# An antibody Fv and its variants against UPF0270 protein PA3463

The starting design was an antibody Fv that sat across two parts of its target, UPF0270 protein PA3463: the N-terminal segment with its helices, and a pair of strands joined by a short loop. All structures and binding outcomes here were predicted by computation, and none came from an assay.

Target sequence: MLIPHDLLEADTLNNLLEDFVTREGTDNGDETPLDVRVERARHALRRGEAVILFDPESQQCQLMLRSEVPAELLRD

Starting design: VH: EVQLVQSGAEVKKPGASVKVSCKASGYTFTDYQIHWVRQAPGQGLEWIGGINTESGATIYRRKFQGRVTMTADTSTSTVYMELSSLRSEDTAVYYCARRDSSRFDYWGQGTLVTVSS VL: DVQVTQSPSSLSASVGDRVTITCRSSQSVVDSNGKTVLSWYLHKPGKAPQLLIYEGSNRASGVPDRFSGSGSGTDFTLTISSLQPEDFATYYCMQGDAAFATFGQGTKVEIK

Backbone model:
Amino acid sequence: MLIPHDLLEADTLNNLLEDFVTREGTDNGDETPLDVRVERARHALRRGEAVILFDPESQQCQLMLRSEVPAELLRD
Amino acid sequence: EVQLVQSGAEVKKPGASVKVSCKASGYTFTDYQIHWVRQAPGQGLEWIGGINTESGATIYRRKFQGRVTMTADTSTSTVYMELSSLRSEDTAVYYCARRDSSRFDYWGQGTLVTVSS
Amino acid sequence: DVQVTQSPSSLSASVGDRVTITCRSSQSVVDSNGKTVLSWYLHKPGKAPQLLIYEGSNRASGVPDRFSGSGSGTDFTLTISSLQPEDFATYYCMQGDAAFATFGQGTKVEIK
Repeated sequence: MLIPHDLLEADTLNNLLEDFVTREGTDNGDETPLDVRVERARHALRRGEAVILFDPESQQCQLMLRSEVPAELLRD
Repeated sequence: EVQLVQSGAEVKKPGASVKVSCKASGYTFTDYQIHWVRQAPGQGLEWIGGINTESGATIYRRKFQGRVTMTADTSTSTVYMELSSLRSEDTAVYYCARRDSSRFDYWGQGTLVTVSS
Repeated sequence: DVQVTQSPSSLSASVGDRVTITCRSSQSVVDSNGKTVLSWYLHKPGKAPQLLIYEGSNRASGVPDRFSGSGSGTDFTLTISSLQPEDFATYYCMQGDAAFATFGQGTKVEIK
């Protein structure tokens, strides 16, 4: 289930962004500062290039690139 | 000081639509989400969905997805909820509520919607 | 899906009695920020619901101190220390995770 990012509290959204960029930030030796990487991810959300998925059973939110989300989950 | 004032009672036939308004006053309208909750006769409170009053972004309970539409008009500080394809089980009192964090701190007076066959 | 279950479904009590209502969630009610996202509401016929307790134990403005909330994890309790005639109502707990809300089924408190 997709959640619009602007329905989340600011602290919750920031935590998701930080978790996302820390999972992604070591693959290619990128040494960009955390706050810059967080702002890039935030811009991706505003542009629709990233989305937030919510699993009602686990009550977990996950930020993902739209290109990595199965098409059936994007229909909502 | 904070008030949510809803539109009056409605009587509808099955298959029709209803649009309920919720006018906010006493606070900065775009600072808080507005959510909708209903209570059918003999039943408990049931969450329907919510809207970010600044952006217009919405979330709906899955059960209502495809039948409910929420909109916000910042010029009048008013939220609307429209429910389509009405059934008799949609007979309920519909409340709007202001969401602050994880809680609903202020509520409208309720709007009775009756769907009679 | 999160399930929120209240106990009992109804009760009868006399003015002055101590009343206890429990709320159990199928999932932890502590969010990623460490915040308890459980609240309690009072609902009387013909009136709007009223917030009583938020974040598990904080009393909302104007709520008498005979109302208190406690609990942790998945189990929470609303207590009315000395029931008054105006306290007959249906009481709801609610879990407010992320952008969602899930109400318990309600507990009707009737005054003998």

Residues are numbered sequentially along each chain, and the binder's are labelled heavy or light. Heavy CDR-H1 and CDR-H2 lay against target Pro4, Asp6 and Leu7, while CDR-H3 reached target Glu9. Light CDR-L1 met target Glu9, Thr12, Asn15, Glu57 and Gln59. CDR-L3 also engaged target Gln59 and covered a nonpolar patch formed by Met1, Ile3, Leu7 and Phe54. Each variant was built from, and compared with, the best design so far, called the incumbent.

## 1. Heavy 101 and 102, light 32

The replacements were heavy Ser101 to Thr, heavy Ser102 to Met and light Ser32 to Pro. The first serine had hydrogen-bonded to target Glu9, the second had grazed it, and the third had no regular partner. Predicted affinity held about level, and the starting design stayed. Heavy Met102 lay against target Glu9 and bonded to it through the backbone. That perhaps offset the loss of the heavy 101 hydrogen bond, light Lys35's salt bridge to target Glu9, and light Gln95's bond to target Gln59.

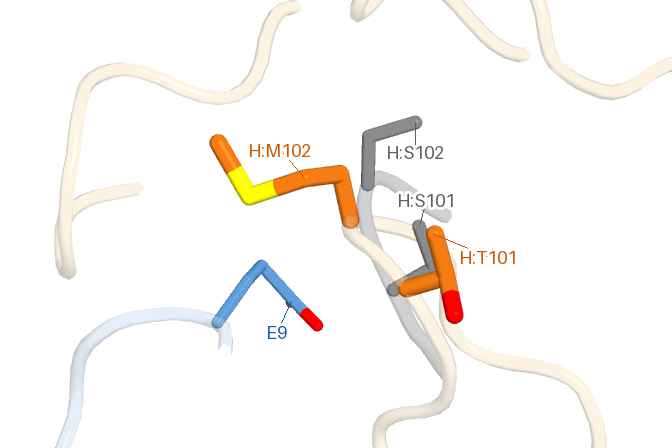
Heavy Ser101 to Thr and Ser102 to Met beside target Glu9, with old side chains gray, new ones orange and target residues blue. Dashes in these pictures mark polar contacts in a single prediction; the text follows the consensus of the predictions, so the two can differ.

## 2. Light 95 and 99

Light Gln95 to His and light Ala99 to Phe altered a hydrogen-bond partner of target Gln59 and a small residue resting on target Leu7. Predicted affinity fell. The complex could not be modelled reliably, possibly because a phenyl ring needed more room than the alanine site offered.

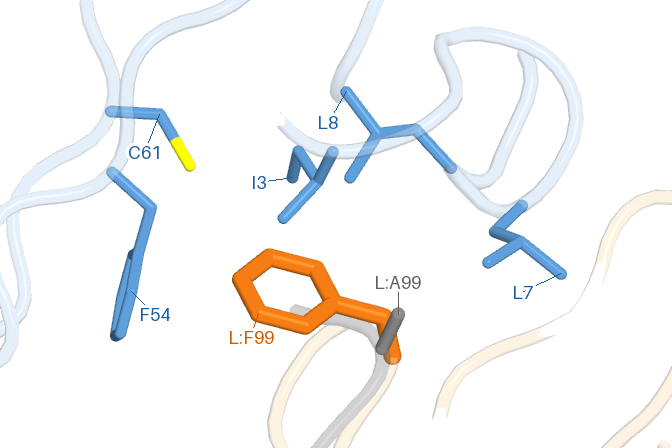
Light Ala99 to Phe among target Ile3, Leu7, Leu8 and Phe54.

## 3. Heavy 52 and 101

Heavy Asn52 to Asp came with heavy Ser101 to Thr. The originals had hydrogen-bonded to target Asp6's backbone and target Glu9, respectively. The pair was predicted to diminish binding, and no dependable arrangement emerged. Since the threonine was tolerated in variant 1, suspicion fell on the aspartate, which lacks the amide donor and brings negative charge toward target Asp6.

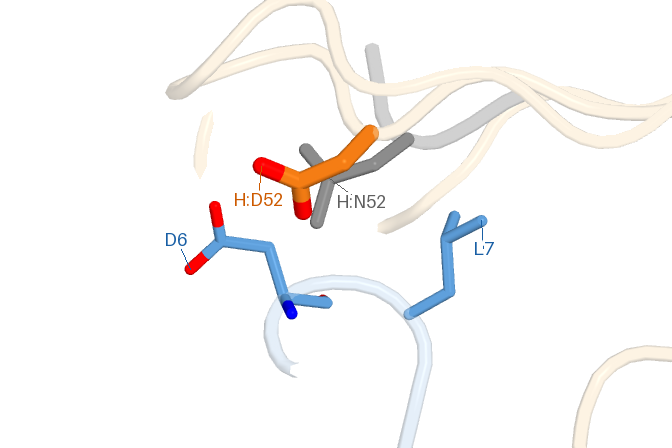
Heavy Asn52 to Asp near target Asp6 and Leu7.

## 4. Heavy 55, light 35

Heavy Ser55 to Gly removed a hydroxyl bonded to target Asp6, and light Lys35 to Glu reversed a charge paired with target Glu9. By the model, this variant was less likely to bind. Its placement was uncertain, but either the missing bond or repulsion between acids could have contributed.

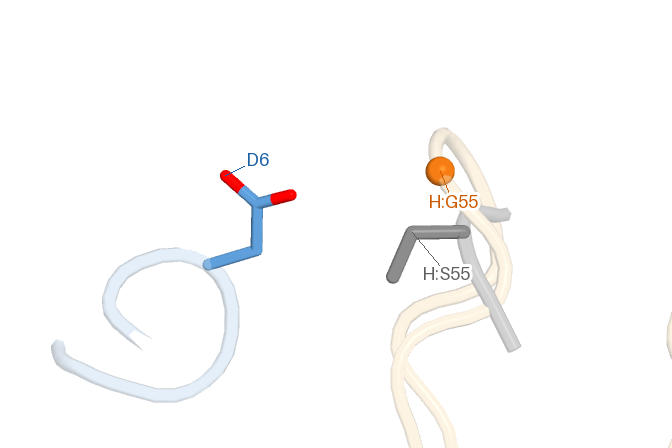
Heavy Ser55 to Gly beside target Asp6.

## 5. Heavy 55 and 59, light 98

Heavy Ser55 to Thr, heavy Ile59 to Leu and light Ala98 to Gly changed residues touching target Asp6, Leu7 and Phe54, respectively. Predicted affinity scarcely moved, and none was kept. Both heavy replacements preserved their contacts, probably because their chemistry was similar. Light Gly98 only brushed target Leu8 and Phe54, and heavy Ala57 came away from target Pro4.

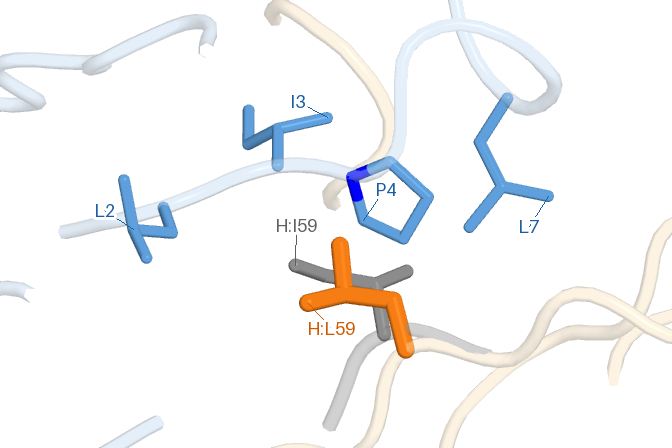
Heavy Ile59 to Leu with target Leu2, Ile3, Pro4 and Leu7.

## 6. Light 32 and 100

Light Ser32 to Met lengthened an unengaged side chain, while light Phe100 to Leu removed a ring lying on target Met1, Ile3 and Phe54. Predicted affinity rose, making this the incumbent. Light Met32 reached target Thr12 and Leu16, and light Leu100 retained target Met1 and Phe54. New nonpolar contact with the helix was a plausible cause, although the replacements were not tested separately.

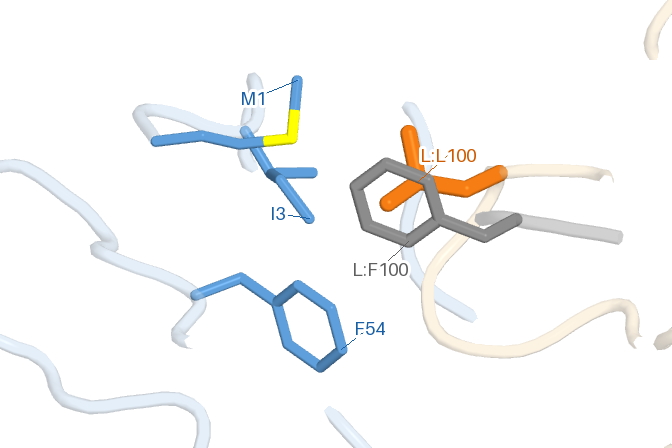
Light Phe100 to Leu against target Met1, Ile3 and Phe54.

## 7. Heavy 51, 52 and 55

This variant combined heavy Ile51 to Phe, Asn52 to Asp and Ser55 to Arg. The isoleucine had skimmed target Leu7, and the others had hydrogen-bonded to target Asp6. Predicted affinity decreased sharply, with no trustworthy complex. Added bulk and altered donors may have disrupted the close fit of CDR-H2.

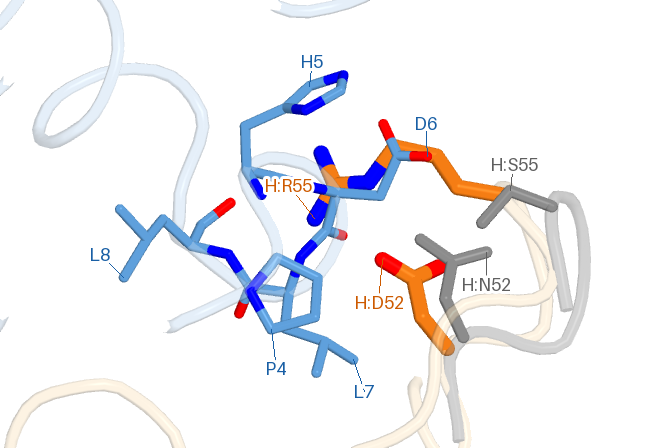
Heavy Ser55 to Arg and Asn52 to Asp, overlaid on the incumbent's pose near target Pro4 through Leu8.

## 8. Heavy 52, light 97

Heavy Asn52 to Ile and light Asp97 to Asn changed the hydrogen-bond partners of target Asp6's backbone and target Gln59. Together they were expected to hurt binding badly. The model found no convincing fit, perhaps because isoleucine's side chain cannot hydrogen-bond.

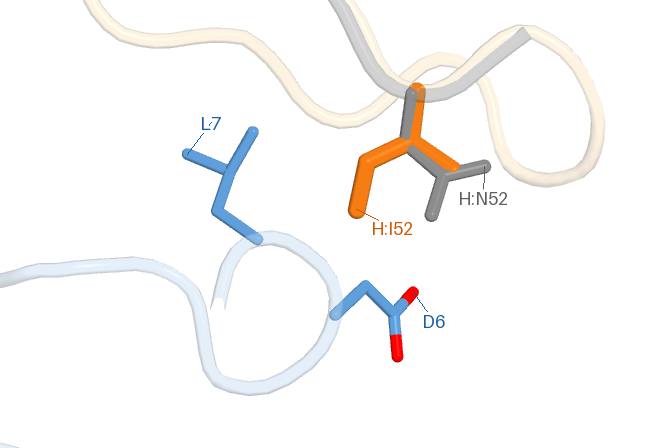
Heavy Asn52 to Ile beside target Asp6 and Leu7.

## 9. Heavy 52 and 101, light 33

Next came heavy Asn52 to Tyr, heavy Ser101 to Met and light Asn33 to Phe. The heavy residues had bonded to target Asp6 and Glu9, the light one to target Thr12 and Asn15. Predicted affinity fell steeply. The geometry was unresolved, but large groups probably suited these small polar sites poorly.

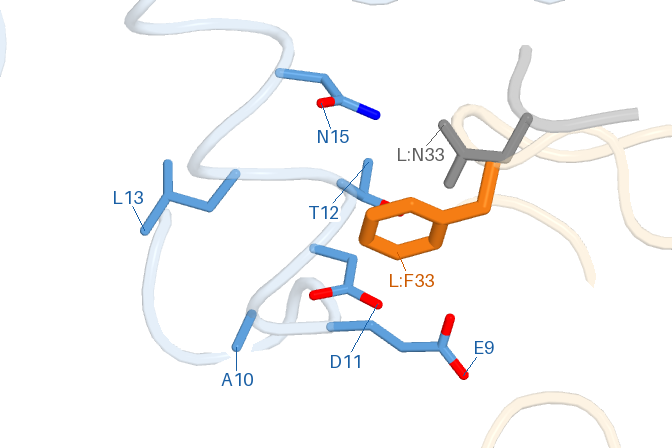
Light Asn33 to Phe, superimposed on the incumbent's pose near target Asp11, Thr12 and Asn15.

## 10. Heavy 55 and 101, light 28

Three serines changed: heavy Ser55 to Val, heavy Ser101 to Thr and light Ser28 to Tyr. The first two had bonded to target Asp6 and Glu9, and the last had grazed target Gln59. The model made binding far less likely and gave no reliable structure. Similarly shaped threonine had been tolerated at heavy 55, so valine's lack of a hydroxyl may have mattered, as may the tyrosine's bulk.

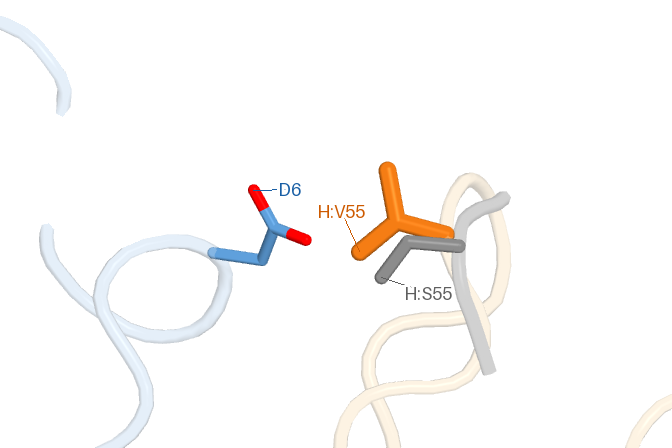
Heavy Ser55 to Val, placed on the incumbent's pose beside target Asp6.

## 11. Heavy 59, light 28 and 32

Heavy Ile59 to Met, at a contact with target Met1 and Leu7, accompanied light Ser28 to Tyr near target Gln59 and light Met32 to Asp on target Thr12 and Leu16. The set was predicted to diminish binding greatly. New contacts could not be assigned, though a carboxylate would be a poor match for target Leu16.

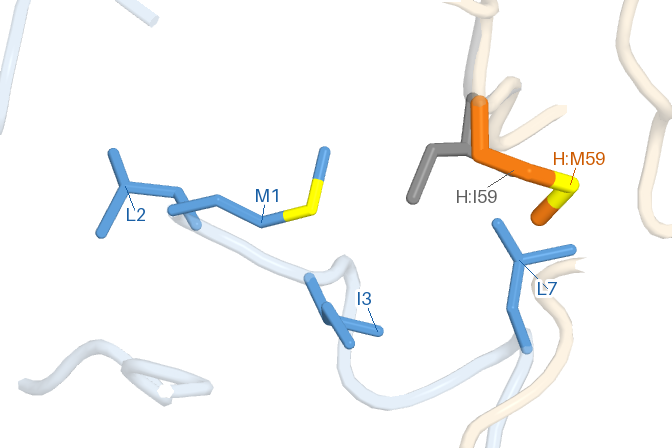
Heavy Ile59 to Met, overlaid on the incumbent's pose near target Met1, Ile3 and Leu7.

## 12. Heavy 52, light 28

Heavy Asn52 to Lys replaced the amide bonded to target Asp6's backbone, and light Ser28 to Thr altered a glancing contact with target Gln59. A large decrease in predicted affinity followed, with no settled pose. Positive charge near target Asp6 was apparently not enough, perhaps because lysine was too long to reproduce the bond.

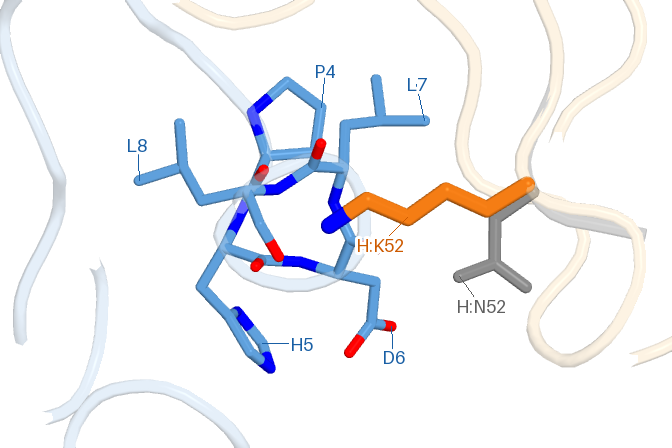
Heavy Asn52 to Lys, set on the incumbent's pose near target Pro4 through Leu8.

## 13. Heavy 52, light 27

Heavy Asn52 to Leu, at target Asp6, was paired with light Gln27 to His, where the glutamine had rested on target Glu57 and Gln59. Predicted affinity fell a long way, and the docking was uncertain. Leucine is close to asparagine in size, hinting that polarity mattered, although the histidine could have shared the blame.

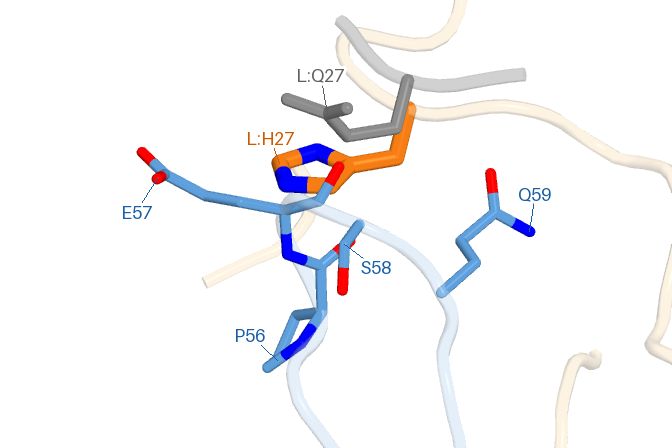
Light Gln27 to His, superimposed on the incumbent's pose beside target Pro56 through Gln59.

## 14. Heavy 52, light 28 and 29

Heavy Asn52 to Arg again changed the partner of target Asp6. With it came light Ser28 to His, at the edge of target Gln59, and light Val29 to Leu, at a position without lasting target contact. This variant was much less likely to bind, by the model. No credible complex was available to explain why, but arginine may have crowded CDR-H2.

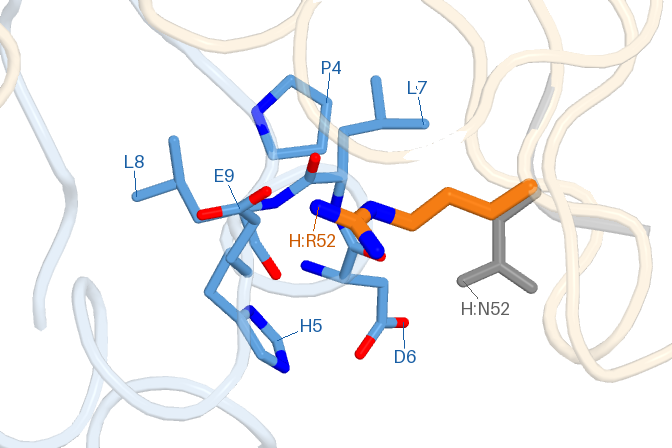
Heavy Asn52 to Arg, laid over the incumbent's pose near target Pro4 through Glu9.

## 15. Heavy 57, light 97 and 100

The replacements were heavy Ala57 to Ser, light Asp97 to Met and light Leu100 to Ile. The alanine had touched target Pro4, the aspartate had bonded to target Gln59, and the leucine had covered target Met1 and Phe54. Predicted affinity increased sharply, and this became the incumbent.

Heavy Ser57 kept its contact and added a hydrogen bond to target Asp6, against which heavy Asn52 and Ser55 stopped packing while staying bonded. Light Met97 lay across target Phe54 and Gln59, light Ile100 kept the leucine's partners, and light Met32 also reached target Asn15. The added hydroxyl and wider nonpolar coverage were both plausible contributors.

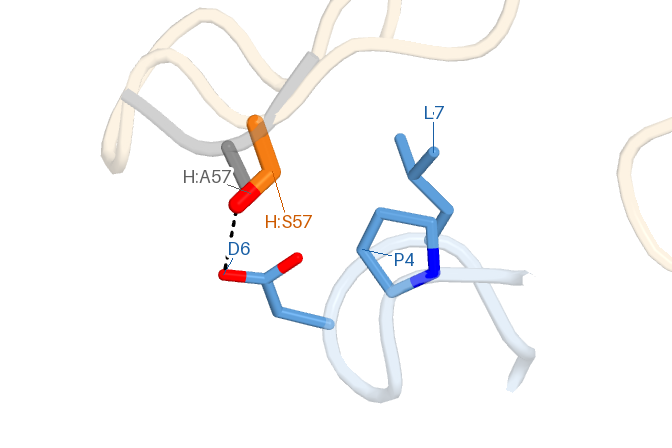
Heavy Ala57 to Ser with target Pro4, Asp6 and Leu7.

## 16. Heavy 103, light 100

Heavy Arg103 to Tyr changed a residue with no persistent target contact, and light Ile100 to Leu restored leucine over target Met1 and Phe54. Predicted affinity was essentially unchanged, so the incumbent stayed. Neither position changed partners, suggesting that the choice of isomer at light 100 had contributed little to variant 15.

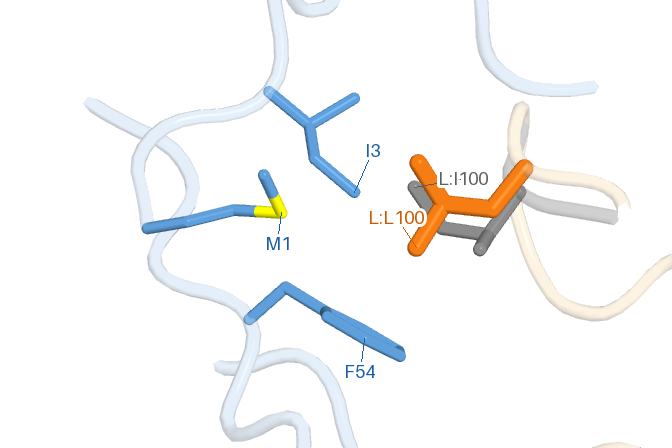
Light Ile100 to Leu against target Met1, Ile3 and Phe54.

## 17. Heavy 101 and 102

Heavy Ser101 to Tyr and Ser102 to Lys replaced one serine bonded to target Glu9 and another that grazed it. Predicted affinity decreased. Both new residues pressed against target Glu9, and heavy Lys102 formed a salt bridge to it. Light Lys35 lost its own bridge, while light Asp31 no longer sat close to that like charge. Variant 1 had lost the same bridge without a net penalty, so these contacts did not fully explain the result.

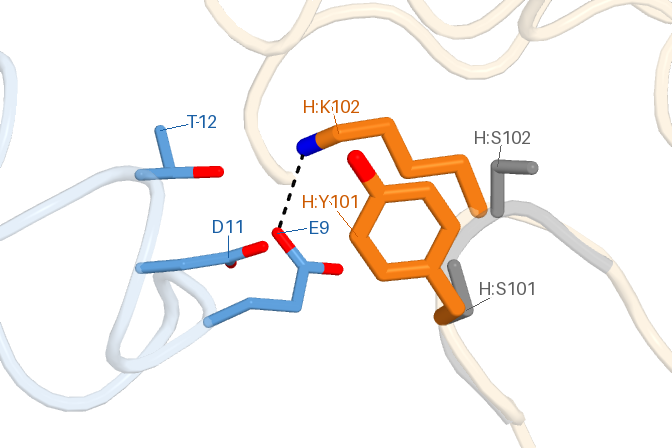
Heavy Ser101 to Tyr and Ser102 to Lys near target Glu9, Asp11 and Thr12.

## 18. Heavy 52, light 98 and 100

Heavy Asn52 to Asp, at the bond to target Asp6's backbone, joined light Ala98 to Leu and Ile100 to Leu, both at contacts with target Phe54. The combination was expected to hurt binding severely and could not be placed with confidence. Leucine had been tolerated at light 100, pointing instead to the lost amide or crowding at light 98.

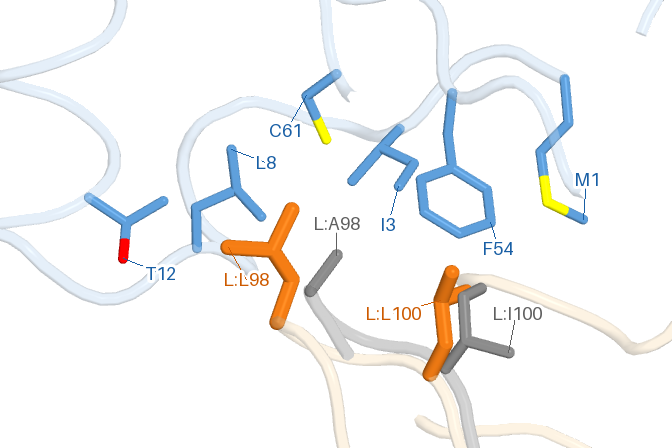
Light Ala98 to Leu and Ile100 to Leu, overlaid on the incumbent's pose near target Met1, Leu8 and Phe54.

## The resulting design and the target's preferences

Variant 15 ranked best overall, with predicted affinity far above the start and a moderately confident interface. Its net replacements were heavy Ala57 to Ser, light Ser32 to Met, light Asp97 to Met and light Phe100 to Ile.

Final design: VH: EVQLVQSGAEVKKPGASVKVSCKASGYTFTDYQIHWVRQAPGQGLEWIGGINTESGSTIYRRKFQGRVTMTADTSTSTVYMELSSLRSEDTAVYYCARRDSSRFDYWGQGTLVTVSS VL: DVQVTQSPSSLSASVGDRVTITCRSSQSVVDMNGKTVLSWYLHKPGKAPQLLIYEGSNRASGVPDRFSGSGSGTDFTLTISSLQPEDFATYYCMQGMAAIATFGQGTKVEIK

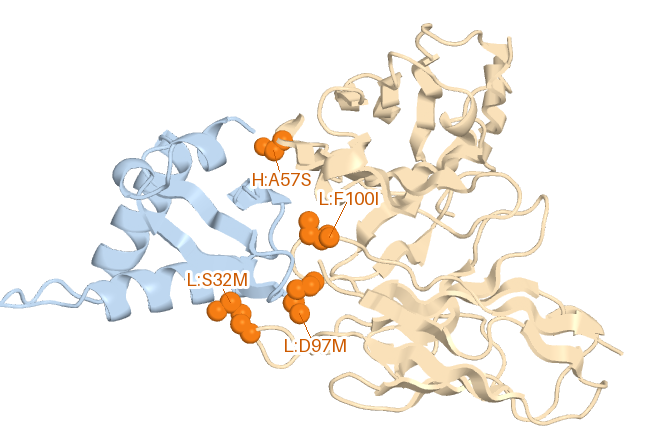
The final complex, with the target pale blue, the binder pale orange and side chains differing from the start as orange spheres.

The predictions favored compact hydrogen-bonding groups around target Asp6: Asn at heavy 52, Ser or Thr at heavy 55, and Ser at heavy 57. Every variant replacing heavy Asn52 lowered predicted affinity, although each carried other replacements too. They also favored keeping heavy Ser101 and light Lys35 at target Glu9, and light Asn33 on the adjoining helix.

On nonpolar surfaces, the predictions favored Met at light 32 over target Thr12 and Leu16, Met at light 97 beside target Phe54, and Ile or Leu at light 100 and heavy 59. Variants with bulky residues at light 98 or 99, acids at heavy 52 or light 32 or 35, or no hydroxyl at heavy 55 fared worse, so those choices appear best avoided. Because replacements always came in groups, each positional preference remains an inference.